A nanobody against a Bacteroidales sorting domain

A methionine on a loop marked the site, next to a stretch of strands carrying tyrosines, aliphatic side chains and several charges. The target was the secretion system C-terminal sorting domain-containing protein of a Bacteroidales bacterium, possibly just one domain of it, and the binder was a 121-residue nanobody. All structures and binding outcomes here were computed, and none was measured in the lab.

Target sequence: MKKLKSGSSTSKGSTNSKSDAEETNSNSATLEQNTPNPFTQKTEIRFFIPEAFSHAMIYIYNMRGMQIKSISIPEKGYGTITINGSDLQAGMYLYTLIVDGKEVDTKRMILTQ

Starting nanobody: QVQLVESGGGLVQAGGSLRLSCAASGRTSGIKFMGWFRQAPGKEREFVAVVVLKEGTTDYAHSVKGRFTISRDNAKNTVYLQMNSLKPEDTAVYYCAVVQGVSVPAYMIYWGQGTQVTVSS

Predicted structure:
Amino acid sequence: MKKLKSGSSTSKGSTNSKSDAEETNSNSATLEQNTPNPFTQKTEIRFFIPEAFSHAMIYIYNMRGMQIKSISIPEKGYGTITINGSDLQAGMYLYTLIVDGKEVDTKRMILTQ
Amino acid sequence: QVQLVESGGGLVQAGGSLRLSCAASGRTSGIKFMGWFRQAPGKEREFVAVVVLKEGTTDYAHSVKGRFTISRDNAKNTVYLQMNSLKPEDTAVYYCAVVQGVSVPAYMIYWGQGTQVTVSS
Repeated sequence: MKKLKSGSSTSKGSTNSKSDAEETNSNSATLEQNTPNPFTQKTEIRFFIPEAFSHAMIYIYNMRGMQIKSISIPEKGYGTITINGSDLQAGMYLYTLIVDGKEVDTKRMILTQ
Repeated sequence: QVQLVESGGGLVQAGGSLRLSCAASGRTSGIKFMGWFRQAPGKEREFVAVVVLKEGTTDYAHSVKGRFTISRDNAKNTVYLQMNSLKPEDTAVYYCAVVQGVSVPAYMIYWGQGTQVTVSS
């Protein structure tokens, strides 16, 4: 049985009360809040990409609206990327999961240095 | 093309309260987040609070947690910052900020002109 917690605990009620336990929600992609947040050195962004989709990307923007990173997600299923804070100035950033050209979700992360 | 109108700033004694408001108008479809930043003289603009409009979740800078509360009126694209237990170090120009999705993956970030908050000791 697959009551996997890592993805569901980030979004309040997301895999929902249909749960009780869980079957697959494999028909929709998900994006989790980065952990830790705020972060000082590194943070991880977890996500799920269904097998049915072709292209997944994560884009990161600063608060001036500049895209500062683009990260291709080549594998399907559950995945994780790590963001290194030493590459960035302290502040708030946005990260967006785009799957097959369509925005799935956008979250924010806070870097303190 | 989002216009932001801030109000509610002013002079207040330490320990007092103020409520800021920020109304977004113009082309407001696609707004994802609304929030507040502040800039004290000689310092960089720093994050204060944000609300995610779709979900209503909020986030705060550590220095204001428990004292400041961000809330919203989605019907009017307006957010409020209730600032309680104000300290002299809260003195700053407070800026409203809006993050709007304009085309995938492009975003625009709009800033208000700022409202002064001065906390006297």

Numbering runs sequentially along each chain and follows no antibody scheme. Each variant was made from, and compared with, the working design, meaning the best one so far.

Once D59A and Y107K were introduced, the predicted interaction weakened. In CDR2, Asp59 had formed a salt bridge with the target's Arg108 and touched its Ile110. In CDR3, Tyr107 had lain against the target's Tyr61 and hydrogen-bonded to its Thr96, Glu103 and Thr106. The variant had no reliable pose. Alanine cannot pair with arginine, and lysine brought a charge to a partly nonpolar surface, so either could have been responsible.

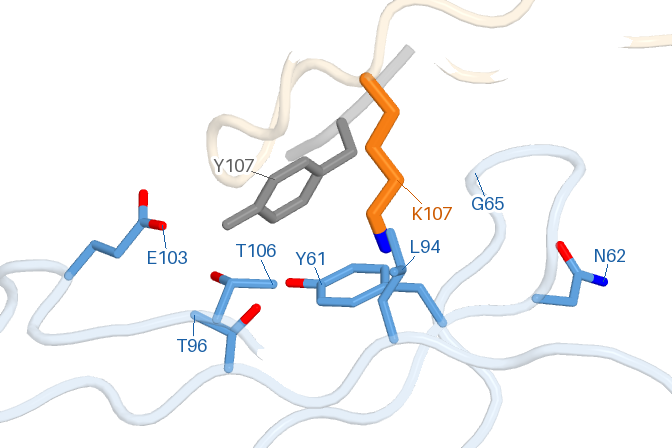
Y107K near the target's Tyr61, Thr96, Glu103 and Thr106, with the old side chain gray, the new one orange and target residues blue. Dashes in these pictures mark polar contacts in a single prediction; some don't hold up in repeat predictions, and the text doesn't count them.

With F33N and Y107H, predicted binding came out weaker than for the working design. Phe33 in CDR1 had covered the target's Leu94, Thr106 and Lys107. Both replacements were smaller and more polar, which probably reduced nonpolar contact, though the complex was too uncertain to show it.

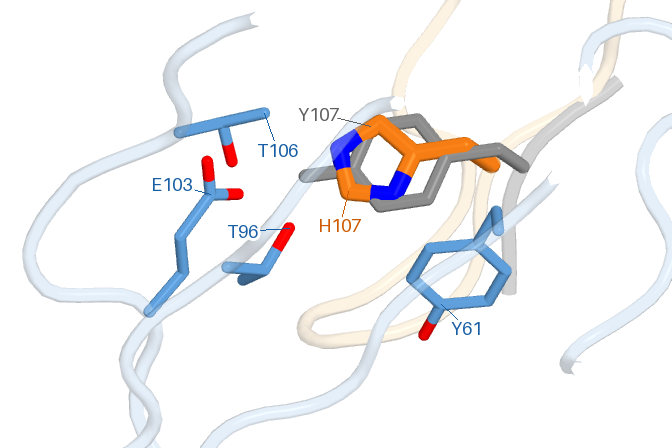
Y107H, laid onto the earlier pose, with the target's Tyr61, Thr96, Glu103 and Thr106.

Carrying V52Y and V104Q, the binder was predicted to hold the target more loosely. Val52 in CDR2 had rested on the target's Arg108, and Val104 in CDR3 on its Ile98 and Glu103. No dependable pose emerged. Tyrosine may have been too bulky beside the arginine, but the glutamine's effect could not be separated.

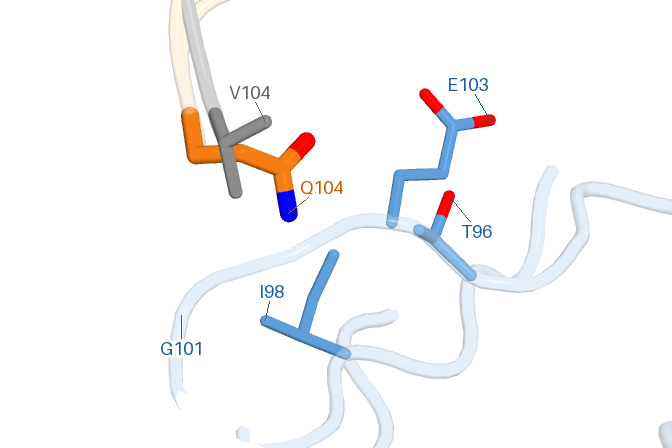
V104Q, laid onto the earlier pose, with the target's Thr96, Ile98 and Glu103.

In predicted binding, the G101L and Y107V variant was greatly improved, and it became the working design. Gly101 in CDR3 had made no lasting contact, whereas leucine packed against the target's Thr106. Val107 gave up the tyrosine's hydrogen bonds and only grazed the target's Leu94 and Thr96, so those bonds were dispensable in this combination.

The binder's Lys32 switched its salt bridge from the target's Glu103 to Asp105 and hydrogen-bonded to the Thr106 backbone. Framework Phe37 reached the target's Met92, while the binder's Glu55 lost its bridge to Lys107. Together, the mutations may have let the loops seat better along the strand.

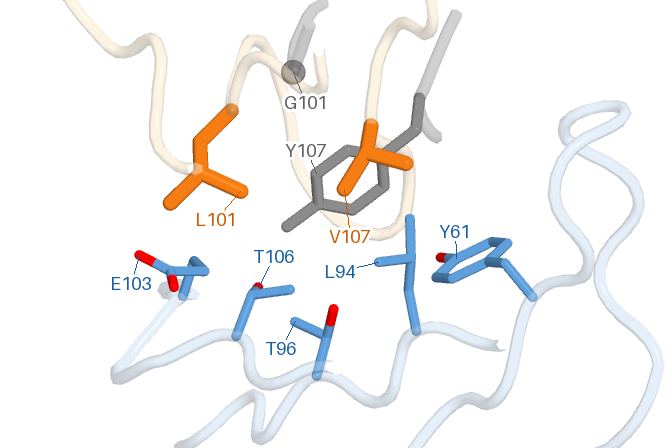
Y107V and G101L with the target's Tyr61, Leu94, Thr96, Glu103 and Thr106.

Once K32R, V52T, L101F and P105A were introduced, the modelled interaction weakened sharply and the pose shifted. Arg32 paired with the target's Glu103, abandoning Asp105 and the Thr106 backbone. Thr52 still met the target's Arg108, and Phe101 lay on its Glu103 and Thr106. Ala105 lacked the proline's packing on the target's Tyr59 and backbone hydrogen bond to Tyr61, and the binder's Val104 lost contact with Ile98 and Glu103. The cost seemed to be spread over CDR1 and CDR3.

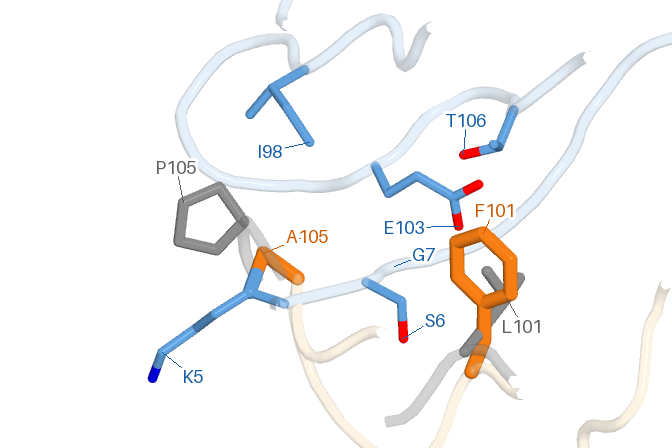
P105A and L101F, with the old binder laid onto the new pose, near the target's Ile98, Glu103 and Thr106.

With F33E and V104I, predicted binding came out far weaker, and the binder could not be placed reliably. Phe33 had spanned the target's Leu94 and Thr106 through Arg108, and Val104 had touched its Ile98, Lys102 and Glu103. Isoleucine was a modest change, so the likelier cause was a carboxylate where a ring had covered leucine.

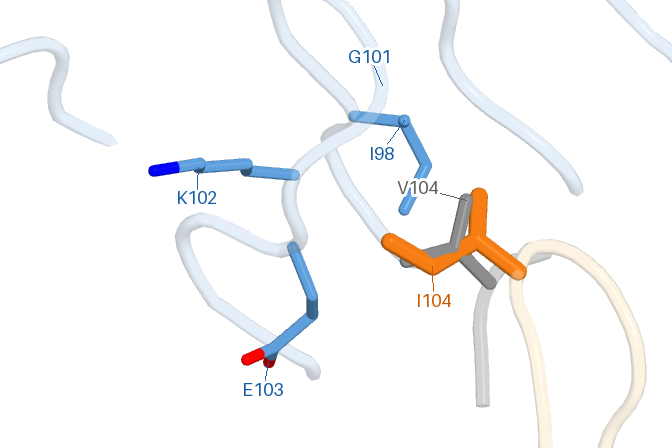
V104I with the target's Ile98, Lys102 and Glu103.

Given V52F and D59L, the binder was expected to bind much more loosely, and its pose was unresolved. Both positions had contacted the target's Arg108, with Asp59 also hydrogen-bonding to its Asn37. Leucine could make neither polar interaction, and phenylalanine may have crowded the arginine.

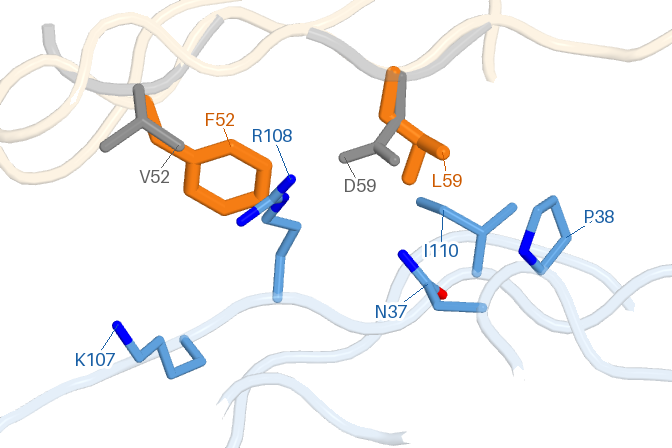
D59L and V52F, laid onto the earlier pose, with the target's Asn37, Arg108 and Ile110.

Binding of the E55D and P105S variant was predicted to be badly impaired. Glu55 in CDR2 had only brushed the target's Lys107, and the shorter aspartate made no stable contact. Ser105 kept the backbone hydrogen bond to the target's Tyr61 but left Tyr59. The binder's Lys32 and Leu101 stopped packing on Thr106, and its Val104 on Glu103. Losing proline's rigidity may have loosened CDR3.

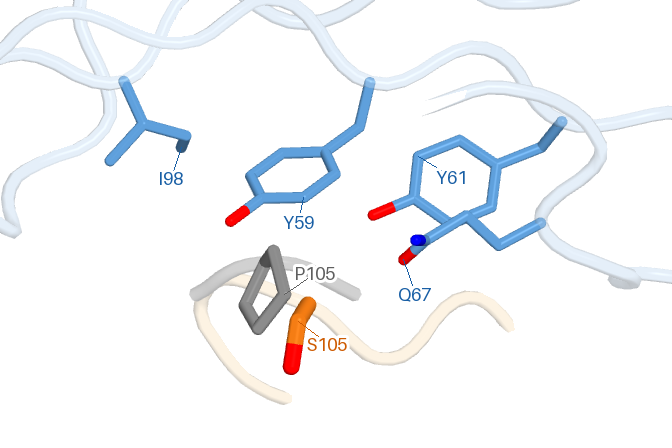
P105S with the target's Tyr59, Tyr61 and Ile98.

Once F33W, E55F, T57I and L101F were introduced, the computed interaction weakened greatly, leaving no trustworthy pose. Glu55 and Thr57 had been at the margins of the target's Lys107 and Arg108, whereas Phe33 and Leu101 had both packed on its Thr106. Enlarging those two together may have overfilled the space.

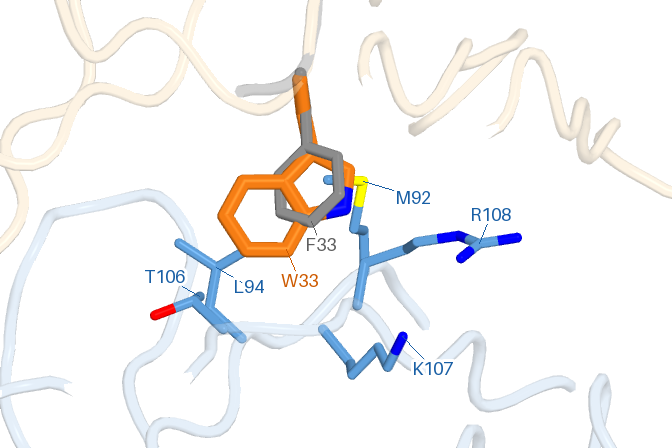
F33W, laid onto the earlier pose, with the target's Met92, Leu94, Thr106, Lys107 and Arg108.

With P105S and I109T, predicted binding came out far weaker, and the pose was uncertain. Pro105 had engaged the target's Tyr59 and Tyr61, and Ile109 in CDR3 had rested on its Met63. A hydroxyl would suit methionine poorly, but P105S had already appeared in a much weaker variant, so the threonine's share was unclear.

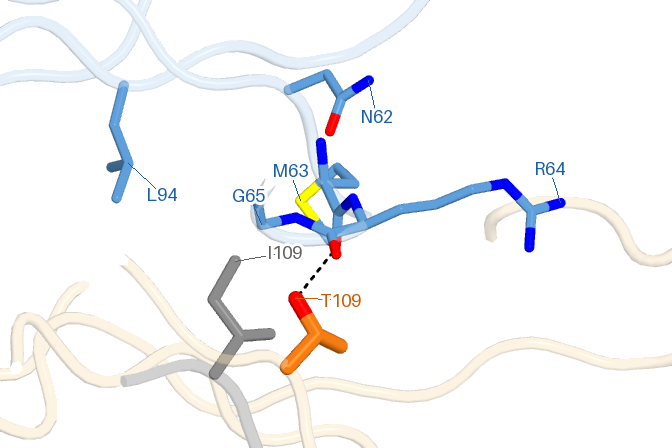
I109T with the target's Met63, Arg64, Gly65 and Leu94.

Once G30R and I109V were made, the binder was predicted to bind more tightly, and this became the working design. Gly30 in CDR1 had lacked a steady contact, while arginine just reached the target's Glu103, a complementary charge. Val109 stayed on the target's Met63, and framework Trp111 gained a hydrogen bond to that residue's backbone. The smaller valine may have allowed a closer approach, though neither mutation was tested alone.

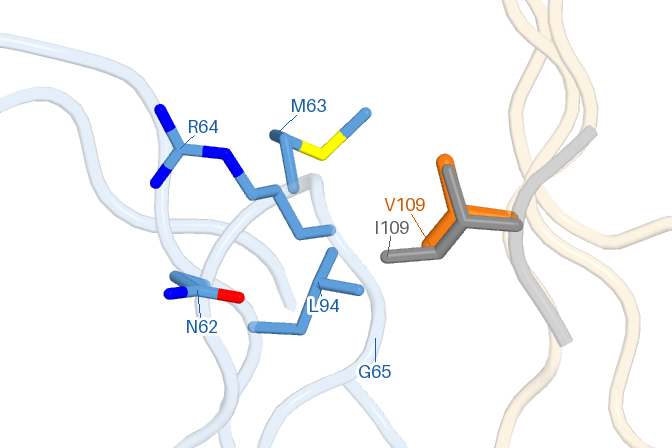
I109V with the target's Met63, Arg64, Gly65 and Leu94.

In predicted binding, the L101K and V109L variant was impaired, and the pose moved. Lys101 lay against the target's Glu103 instead of Thr106, without a salt bridge. Leu109 still touched the target's Met63, but the binder's Val99 no longer did. Val104 traded the target's Glu103 for Tyr59, which Pro105 left. Either mutation might have displaced CDR3.

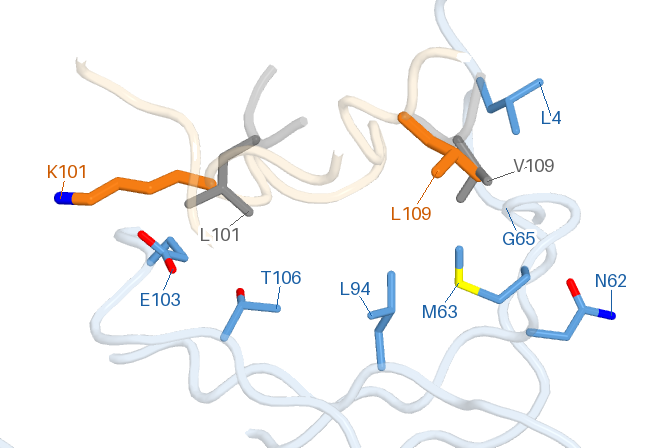
V109L and L101K with the target's Met63, Leu94, Glu103 and Thr106.

Once T57S, V104H, A106N and V107L were introduced, the predicted interaction strengthened, and all four were carried forward. Ser57, like threonine, only skimmed the target's Arg108, and His104 gave up the valine's contacts. Ala106 had hardly reached the target's Tyr61, whereas asparagine hydrogen-bonded to it and packed on Ile98. Leu107 added the target's Leu94 to the valine's contact with Tyr61, a good nonpolar match.

The binder's Arg30 now formed a salt bridge with Glu103, and its Val109 reached Gly65. Its Pro105 left both target tyrosines, and Lys32 stopped packing on Thr106. Asn106 and Leu107 appeared to take over the grip on this patch, although no single mutation could be credited.

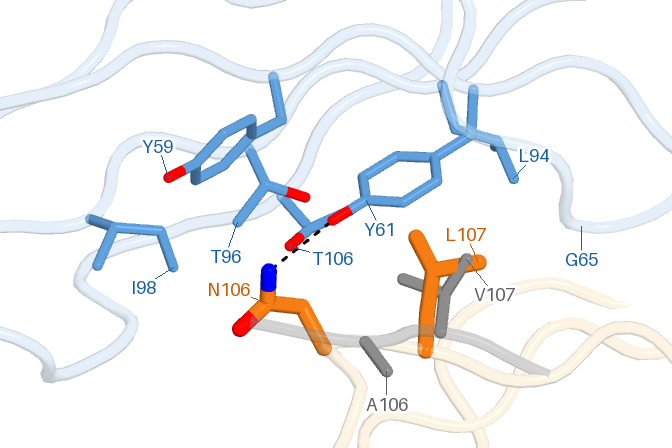
V107L and A106N with the target's Tyr59, Tyr61, Leu94 and Ile98.

With F33Y and S57T, predicted binding came out far weaker than for the working design. Tyr33 hydrogen-bonded to the backbone of the target's Arg108 and reached Met92, but left Thr106. The pose shifted, and although the binder's Asp59 gained a bond to Asn37, its Arg30 lost Glu103 and its Asn106 lost Tyr61 and Ile98. Thr57 remained peripheral, which pointed to the added hydroxyl on the ring as the likelier cause.

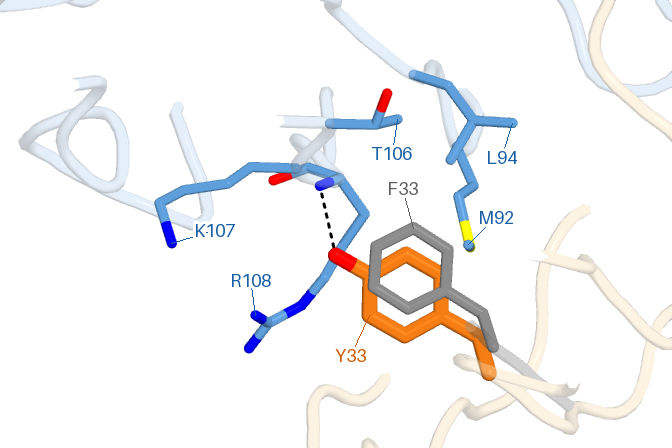
F33Y with the target's Met92, Leu94, Thr106, Lys107 and Arg108.

Carrying Q100K and M108I, the binder was modelled as binding much more loosely. Neither CDR3 position held a steady contact before or after, so direct contacts did not explain the drop. Elsewhere, the binder's Lys32 left Asp105 and the Thr106 backbone for Glu103, which Arg30 lost. Its Asp59 gained Asn37 and its Pro105 regained Tyr59. An indirect change in loop shape was possible.

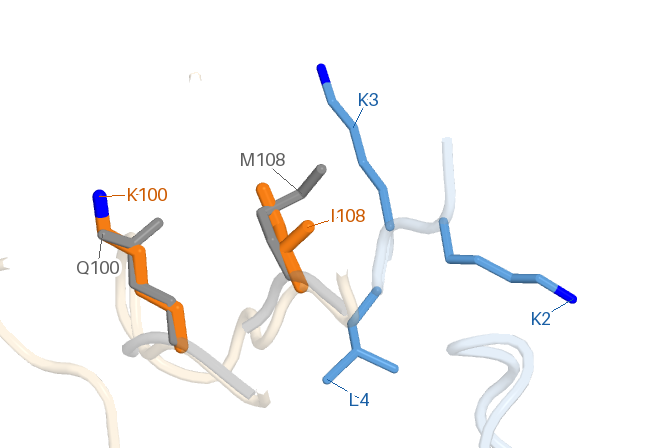
M108I and Q100K, with the old binder laid onto the new pose, and the target's Lys2, Lys3 and Leu4.

Binding of the K32L, F33Y, D59N and L107P variant was predicted to be severely impaired, with no credible pose. The mutations removed the charges that had paired with the target's Asp105 and Arg108, repeated the tyrosine at position 33, and put a backbone-constraining proline where leucine had covered the target's Tyr61 and Leu94. Any of these could have contributed.

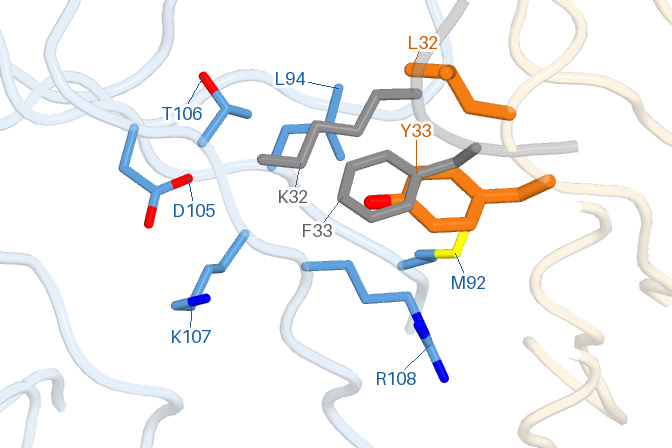
F33Y and K32L with the target's Leu94, Asp105, Thr106 and Arg108.

Once E55Q, A97S, L101A and L107V were introduced, the predicted interaction weakened greatly, and the pose was again undetermined. Glu55 and Ala97 had only grazed the target's Arg108 and Met63, respectively. Shortening both leucines probably thinned the packing on its Thr106, Tyr61 and Leu94, although valine at 107 had served earlier alongside Leu101.

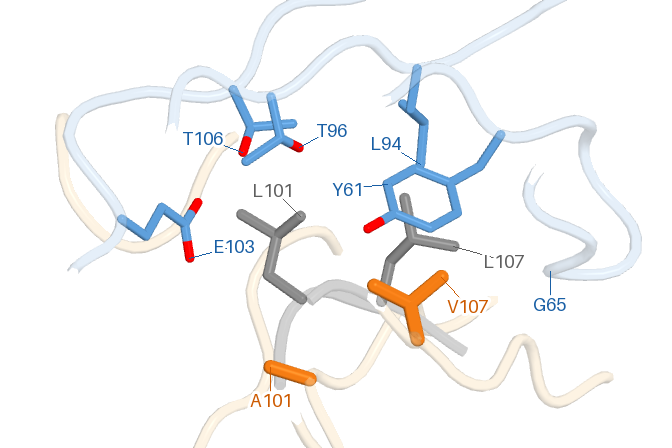
L107V and L101A with the target's Tyr61, Leu94 and Thr106.

The best design overall was the one completed by T57S, V104H, A106N and V107L. It differed from the start by G30R, T57S, G101L, V104H, A106N, Y107L and I109V, and was predicted to bind far better, with a confidently modelled interface.

Final nanobody: QVQLVESGGGLVQAGGSLRLSCAASGRTSRIKFMGWFRQAPGKEREFVAVVVLKEGSTDYAHSVKGRFTISRDNAKNTVYLQMNSLKPEDTAVYYCAVVQLVSHPNLMVYWGQGTQVTVSS

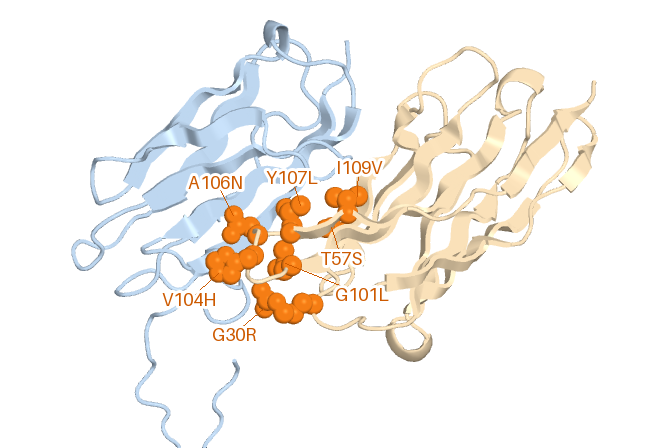
The whole final complex, with the target pale blue, the binder pale orange and side chains that differ from the start as orange spheres.

The predictions favored a nonpolar core of closely matched size. The binder's Phe33 covered the target's Leu94 and Thr106 through Arg108, Leu101 sat on Thr106, and Leu107 on Tyr61 and Leu94. The target's Met63 was held by Phe37, Val99, Val109 and Trp111, and its Met92 by Phe37, Phe47 and Val50. Around this core, they favored complementary polar groups on the binder: Arg30 for Glu103, Lys32 for Asp105 and the Thr106 backbone, Asp59 for Arg108, and Asn106 for Tyr61.

They disfavored variants that replaced Phe33 or Leu101, removed the charge at 59, put an aromatic at 52, or placed lysine, histidine or proline at 107. Variants replacing Pro105 or the noncontacting Gln100 and Met108 also fared poorly. Because mutations always came in groups, these preferences were better supported as combinations than as rules for single positions.